# Mutating a minibinder against a DUF2779 domain-containing protein

The binder covers a surface made largely of beta strands on its target, a DUF2779 domain-containing protein from Campylobacterales. The binder's fifth strand pairs with a strand near the target's N terminus, while its helix lies across neighboring aromatic and charged side chains.

Target sequence: MTNKIINKTYIKTHTKLIRDYFSALTFPIYYLELSEVKQSEKKCSYFFYSLHIEYEDKSIEHKELDIVDNSDSHLTLAAILCKDIPNNVSILSSNIKMQKQIIKDLAIKYESLSPNLISIYENSKDLHCAFKETKEQF

Starting binder, 89 residues: MEKEIEIEVELSDGSGVIEITISPDGKKVIMEFEEPDYRIRVVIIYDEEKDEVDIYIEYEAPELTVDYLRVLLRMRYLAYSFAREMVRQ

The structures and effects described here come from a computational model and, though plausible, have not been verified by experiment. Each candidate is made from the best design so far, the incumbent, and compared with it.

## Threonine 21 to isoleucine and valine 66 to leucine

Binder Thr21, in the second strand, has no steady target contact. Binder Val66, in the helix, rests against target Val37, Tyr46, Phe48 and Asp66.

Predicted affinity is essentially unchanged, and the starting design remains the incumbent. Ile21 also makes no lasting contact, while Leu66 keeps all of valine's partners except Val37. The patch seems to accept either aliphatic side chain.

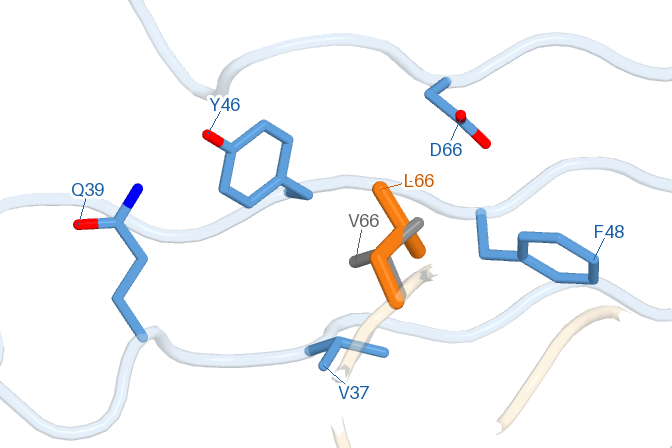
Valine 66 to leucine near target Val37, Tyr46, Phe48 and Asp66, with the old side chain gray, the new one orange and target residues blue. Here and below, any dashes link polar atoms that lie close in one sampled model; a bond that most other predictions lack is treated as absent in the text.

## Tyrosine 56 to phenylalanine and proline 62 to alanine

Binder Tyr56, on the pairing strand, lies against target Tyr10 and Phe138. Binder Pro62, in the following loop, touches target Thr2.

The pair makes little difference to predicted affinity and is set aside. Phe56 retains only Tyr10, Ala62 merely grazes the target's N terminus, and binder Tyr77 loses target Ile60. These lost contacts appear dispensable.

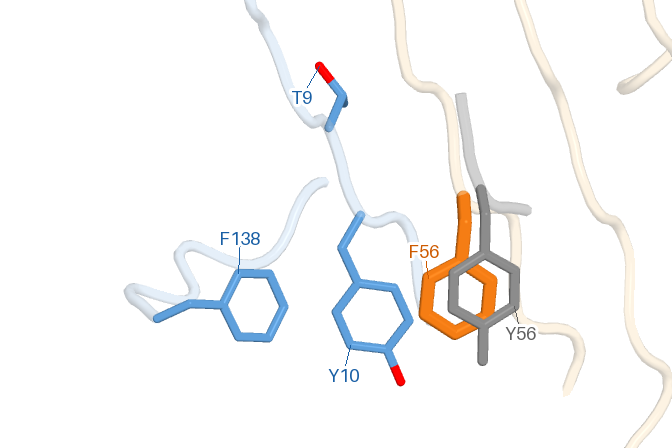
Tyrosine 56 to phenylalanine, with target Thr9, Tyr10 and Phe138.

## Tyrosine 59 to glutamate

Binder Tyr59, on the pairing strand, meets target Asn7 through backbone hydrogen bonding and packing.

Predicted affinity is higher, and this candidate becomes the incumbent. Glu59 preserves both interactions. Elsewhere, binder Leu64 reaches target Val37 and binder Arg74 hydrogen-bonds to target His52, while contacts with target Ile6 and Ile60 disappear. The gain may be indirect, since the contacts at position 59 do not explain it.

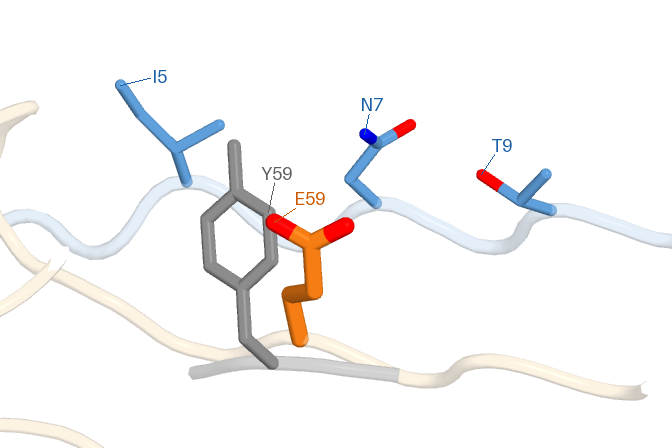
Tyrosine 59 to glutamate, with target Ile5, Asn7 and Thr9.

## Valine 66 to leucine alongside Glu59

In the new incumbent, binder Val66 touches target Val37, Tyr46 and Asp66.

Leucine leaves predicted affinity about level, so valine stays. Leu66 keeps Tyr46 and Asp66 but not Val37. Binder Arg88 gains a salt bridge to target Glu54, and binder Glu63 loses its hydrogen bond to target Ser40. The extra carbon offers no evident advantage.

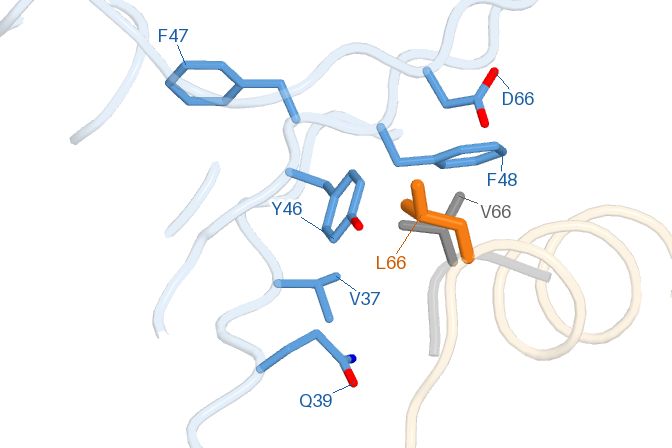
Valine 66 to leucine, with target Val37, Tyr46, Phe48 and Asp66.

## Arginine 76 to threonine

Binder Arg76 extends from the helix to form a salt bridge with target Glu133.

Predicted affinity is far lower, and the mutation is rejected. Short and uncharged, Thr76 finds no steady partner. Binder Tyr80 gains a hydrogen bond to target His128, but binder Ile55, Glu63 and Leu64 lose contacts with target Ile11, Ser40 and Val37, respectively. The bridge probably helps seat the helix, and threonine's low helix propensity may add to the cost.

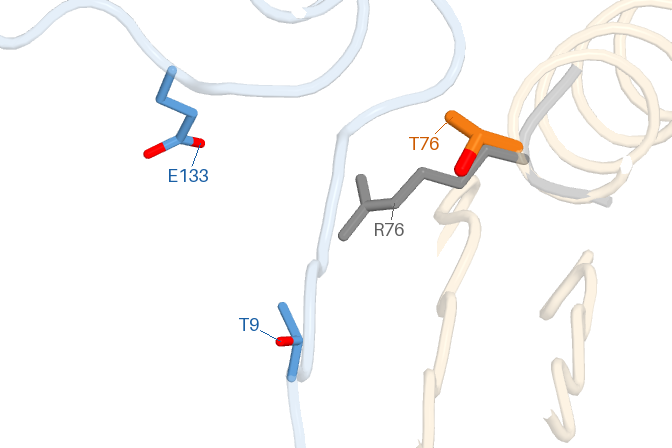
Arginine 76 to threonine, with target Thr9 and Glu133.

## Threonine 65 to serine

Binder Thr65, in the loop before the helix, only brushes target Val37 and Gln39.

With serine, predicted affinity holds steady, and the incumbent stands. Ser65 is just as loosely engaged, suggesting that threonine's methyl group contributes little.

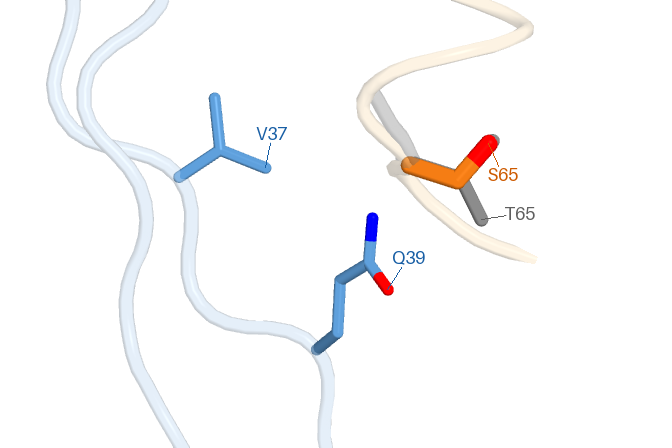
Threonine 65 to serine, with target Val37 and Gln39.

## Tyrosine 56 to phenylalanine and glutamate 58 to asparagine

On the pairing strand, binder Tyr56 contacts target Tyr10 and Phe138, while binder Glu58 skims target Asn7 and Lys8.

No appreciable change in predicted affinity follows, and neither mutation is kept. Phe56 holds Tyr10 alone, and Asn58 stays at the margin. Although glutamate could attract the nearby lysine, its charge appears unnecessary.

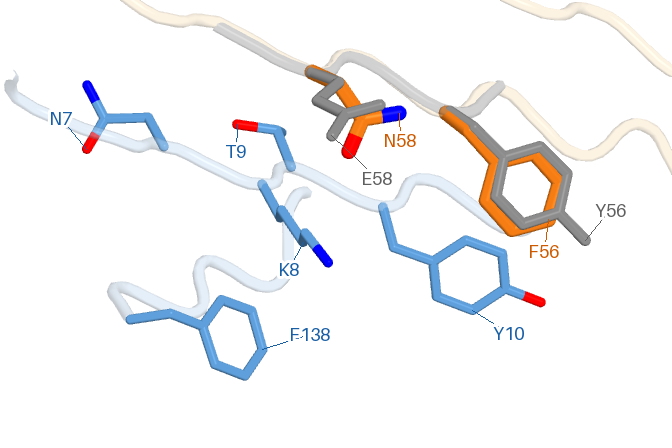
Tyrosine 56 to phenylalanine and glutamate 58 to asparagine, with target Asn7, Lys8, Tyr10 and Phe138.

## Isoleucine 57 to tyrosine

Binder Ile57, midway along the pairing strand, shares backbone hydrogen bonding with target Thr9.

This candidate has much lower predicted affinity and is discarded. Tyr57 keeps the backbone pairing and adds packing against Thr9, and new contacts appear with target Ile6, Thr13 and His128. However, binder Ile55 loses its packing against target Ile11. The bulky ring may disturb the fit between the strands, showing how added contacts can accompany a poorer prediction.

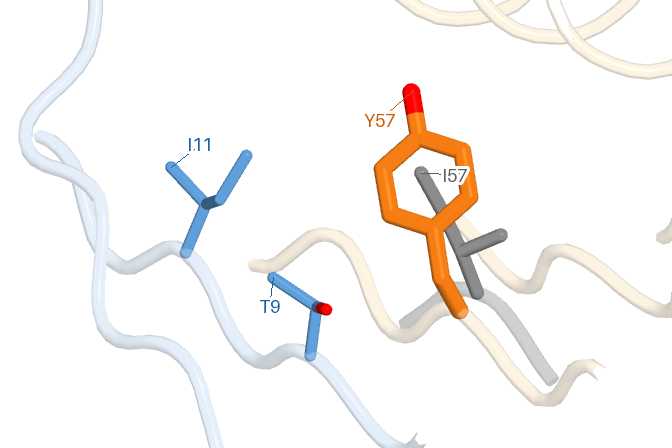
Isoleucine 57 to tyrosine, with target Thr9 and Ile11.

## Aspartate 51 to glutamate and valine 87 to alanine

Binder Asp51, at the start of the pairing strand, touches target His14 and Thr15 and hydrogen-bonds to the latter. Binder Val87, at the helix's end, sits against target Thr15 and Ile18, with a backbone hydrogen bond to target Arg19.

Together the mutations give higher predicted affinity, and both pass into the new incumbent. Glu51 remains hydrogen-bonded to Thr15 but loses the packing, while Ala87 keeps valine's contacts. Target Ile18 gains binder Arg84 as a neighbor and loses binder Val53. The helix end may settle more comfortably, but neither mutation can be credited alone.

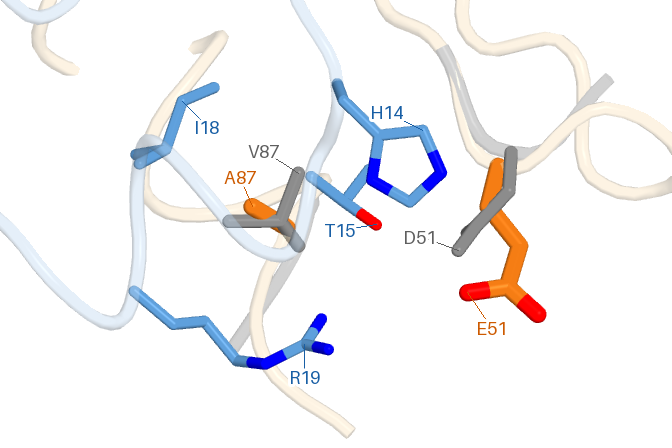
Aspartate 51 to glutamate and valine 87 to alanine, with target His14, Thr15, Ile18 and Arg19.

## Valine 66 to leucine alongside Glu51, Glu59 and Ala87

Binder Val66 now contacts target Tyr46 and Asp66.

Predicted affinity is again much the same, and valine is retained. Leu66 additionally reaches target Val37, Gln39 and Phe48. Since losing and gaining neighbors give similar results, this position seems tolerant of modest changes in packing.

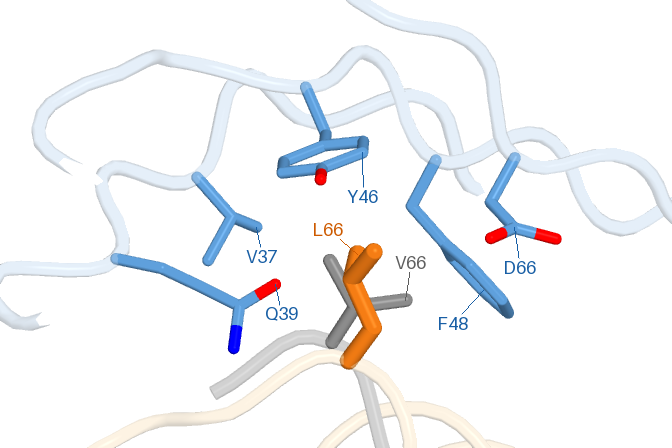
Valine 66 to leucine, with target Val37, Gln39, Tyr46, Phe48 and Asp66.

## Tyrosine 77 to phenylalanine

Binder Tyr77, in the middle of the helix, lies against target Tyr31 and His52.

Removing the hydroxyl scarcely moves predicted affinity, so the incumbent is unchanged. Phe77 keeps both partners and adds target Ile60, while binder Glu58 touches target Lys8. The ring alone appears sufficient for this aromatic patch.

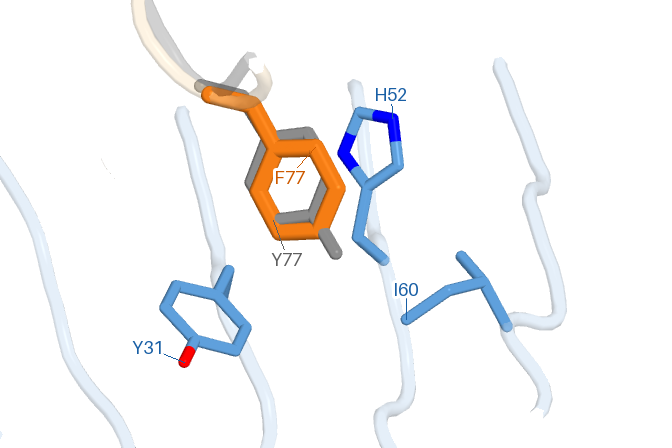
Tyrosine 77 to phenylalanine, with target Tyr31, His52 and Ile60.

## Arginine 74 to tyrosine and tyrosine 77 to phenylalanine

Binder Arg74 hydrogen-bonds to target His52 and touches target His62. One helical turn away, binder Tyr77 contacts target Tyr31 and His52.

The candidate is comparable in predicted affinity and is not adopted. Tyr74 rests against His52, giving up the hydrogen bond and His62, while Phe77 again adds target Ile60. Aromatic packing may substitute for arginine's polar interaction.

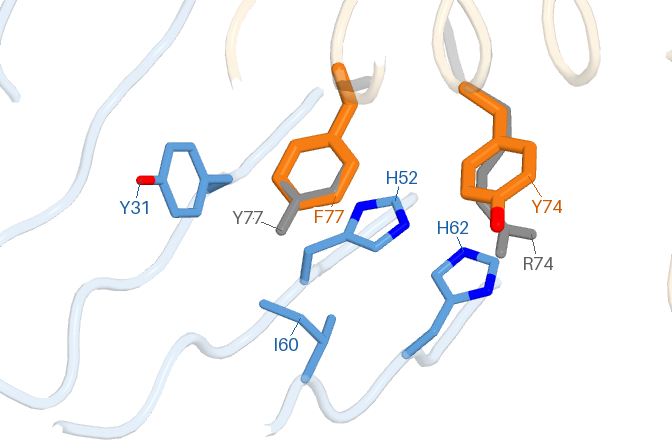
Arginine 74 to tyrosine and tyrosine 77 to phenylalanine, with target Tyr31, His52, Ile60 and His62.

## Tyrosine 56 to phenylalanine and serine 81 to arginine

Binder Tyr56 touches target Tyr10, whereas binder Ser81, in the helix, has no consistent partner.

Predicted affinity stays about where it was, as does the incumbent. Phe56 contacts target Tyr10 and Phe138. Arg81 reaches target Glu54 and Ile60 but forms no salt bridge, which may be why its greater length brings no clear benefit.

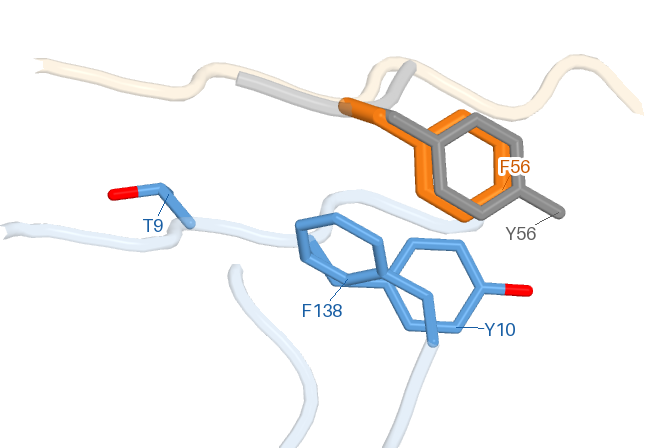
Tyrosine 56 to phenylalanine, with target Thr9, Tyr10 and Phe138.

## Leucine 64 to tyrosine

Binder Leu64, in the loop between strand and helix, leans on target Val37.

The change is neutral for predicted affinity, and leucine remains. Tyr64 leaves Val37 and hydrogen-bonds to target Asn7, apparently an even exchange of nonpolar for polar contact.

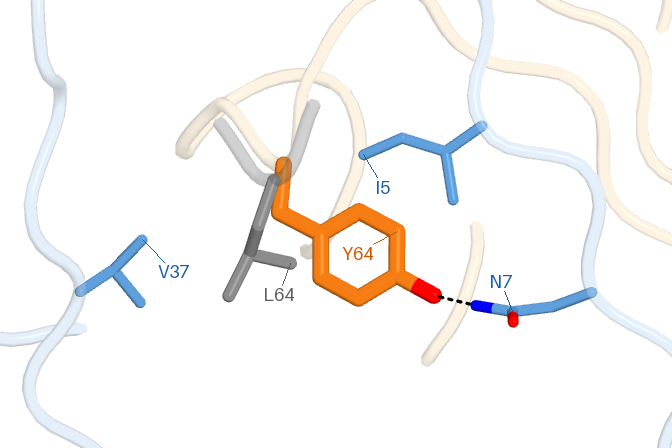
Leucine 64 to tyrosine, with target Ile5, Asn7 and Val37.

## Aspartate 54 to histidine and leucine 69 to valine

Binder Asp54, on the pairing strand, hydrogen-bonds to and rests against target Tyr10 and forms a salt bridge with target Lys12. Binder Leu69, in the helix, contacts target Phe48.

Lower predicted affinity rules this pair out. His54 keeps the Tyr10 interactions but only touches Lys12, and Val69 meets target Val37 instead of Phe48. Binder Glu52 also loses its bridge to Lys12, binder Arg76 its bridge to target Glu133, and binder Ile55 its packing against target Ile11. New contacts with target Ile18 and His128 evidently do not compensate. Lost charge pairing, the shorter helix side chain or both could be responsible.

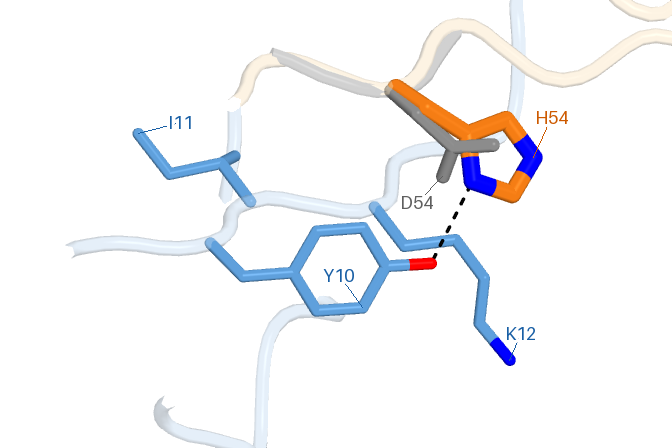
Aspartate 54 to histidine, with target Tyr10, Ile11 and Lys12.

## Leucine 73 to glutamine and tyrosine 77 to glutamate

Binder Leu73 lies against target Glu33 and Phe48, and binder Tyr77 against target Tyr31 and His52.

Predicted affinity is far lower, and the incumbent is kept. Gln73 retains Glu33 and hydrogen-bonds to target Ser94, while Glu77 touches and hydrogen-bonds to His52. Their packing against Phe48 and Tyr31 is gone, as are binder Arg76's salt bridge and binder Ile55's packing against target Ile11, despite a few gains elsewhere. Polar groups probably pay a price for shedding water on this aromatic surface, though the two mutations' effects cannot be separated.

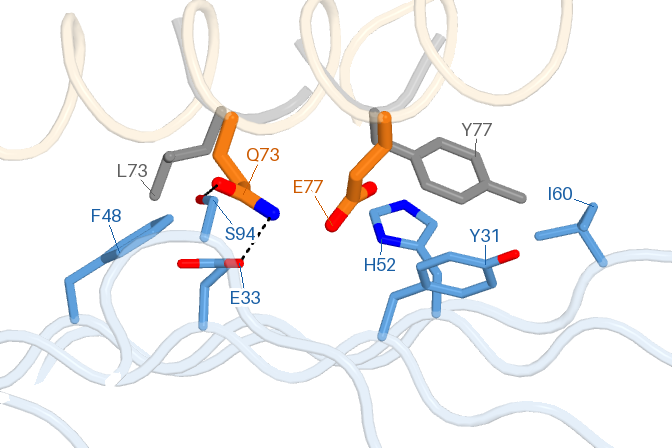
Leucine 73 to glutamine and tyrosine 77 to glutamate, with target Tyr31, Glu33, Phe48, His52 and Ser94.

## The resulting design

The best design carries aspartate 51 to glutamate, tyrosine 59 to glutamate and valine 87 to alanine. Its predicted affinity is higher than the starting binder's, and its interface is modelled with confidence.

Final sequence: MEKEIEIEVELSDGSGVIEITISPDGKKVIMEFEEPDYRIRVVIIYDEEKEEVDIYIEEEAPELTVDYLRVLLRMRYLAYSFAREMARQ

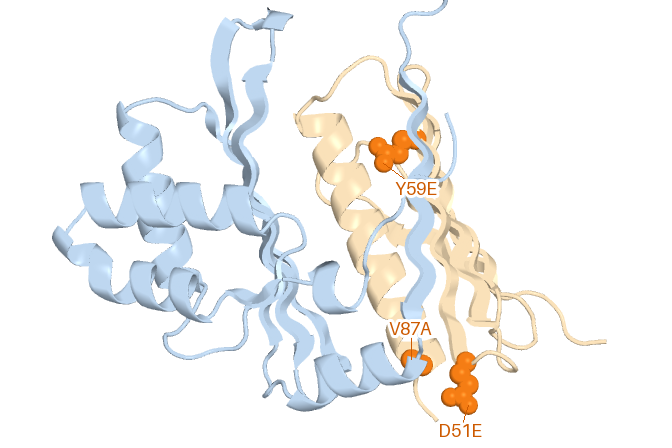
The final complex, with the target pale blue, the binder pale orange and the mutated side chains as orange spheres.

## What this target wants from a binder

The predictions favor a strand whose backbone pairs with target residues 5 to 15. Along it, they favor binder Ile55 against target Ile11, a packing contact lost in every candidate with lower predicted affinity, and isoleucine over bulky tyrosine at binder position 57. Acidic binder residues 52 and 54 complement target Lys12. Glutamate is preferred to tyrosine at binder position 59, and binder Glu51 and Ala87 are favored as a pair.

On the binder's helix, the predictions favor Arg76 opposite target Glu133, leucines at 69 and 73 against target Phe48, and an aromatic ring at 77 against target Tyr31 and His52. Binder Tyr80 against target Phe131 and binder Arg84 bridging to target Glu54 persist in the final model, although neither is mutated here.

Binder positions 56, 58, 62, 64 to 66, 74 and 81 tolerate the substitutions tried. The predictions argue against trading the salt bridges for neutral side chains, enlarging binder position 57, or making binder positions 73 and 77 polar together, even when new hydrogen bonds result.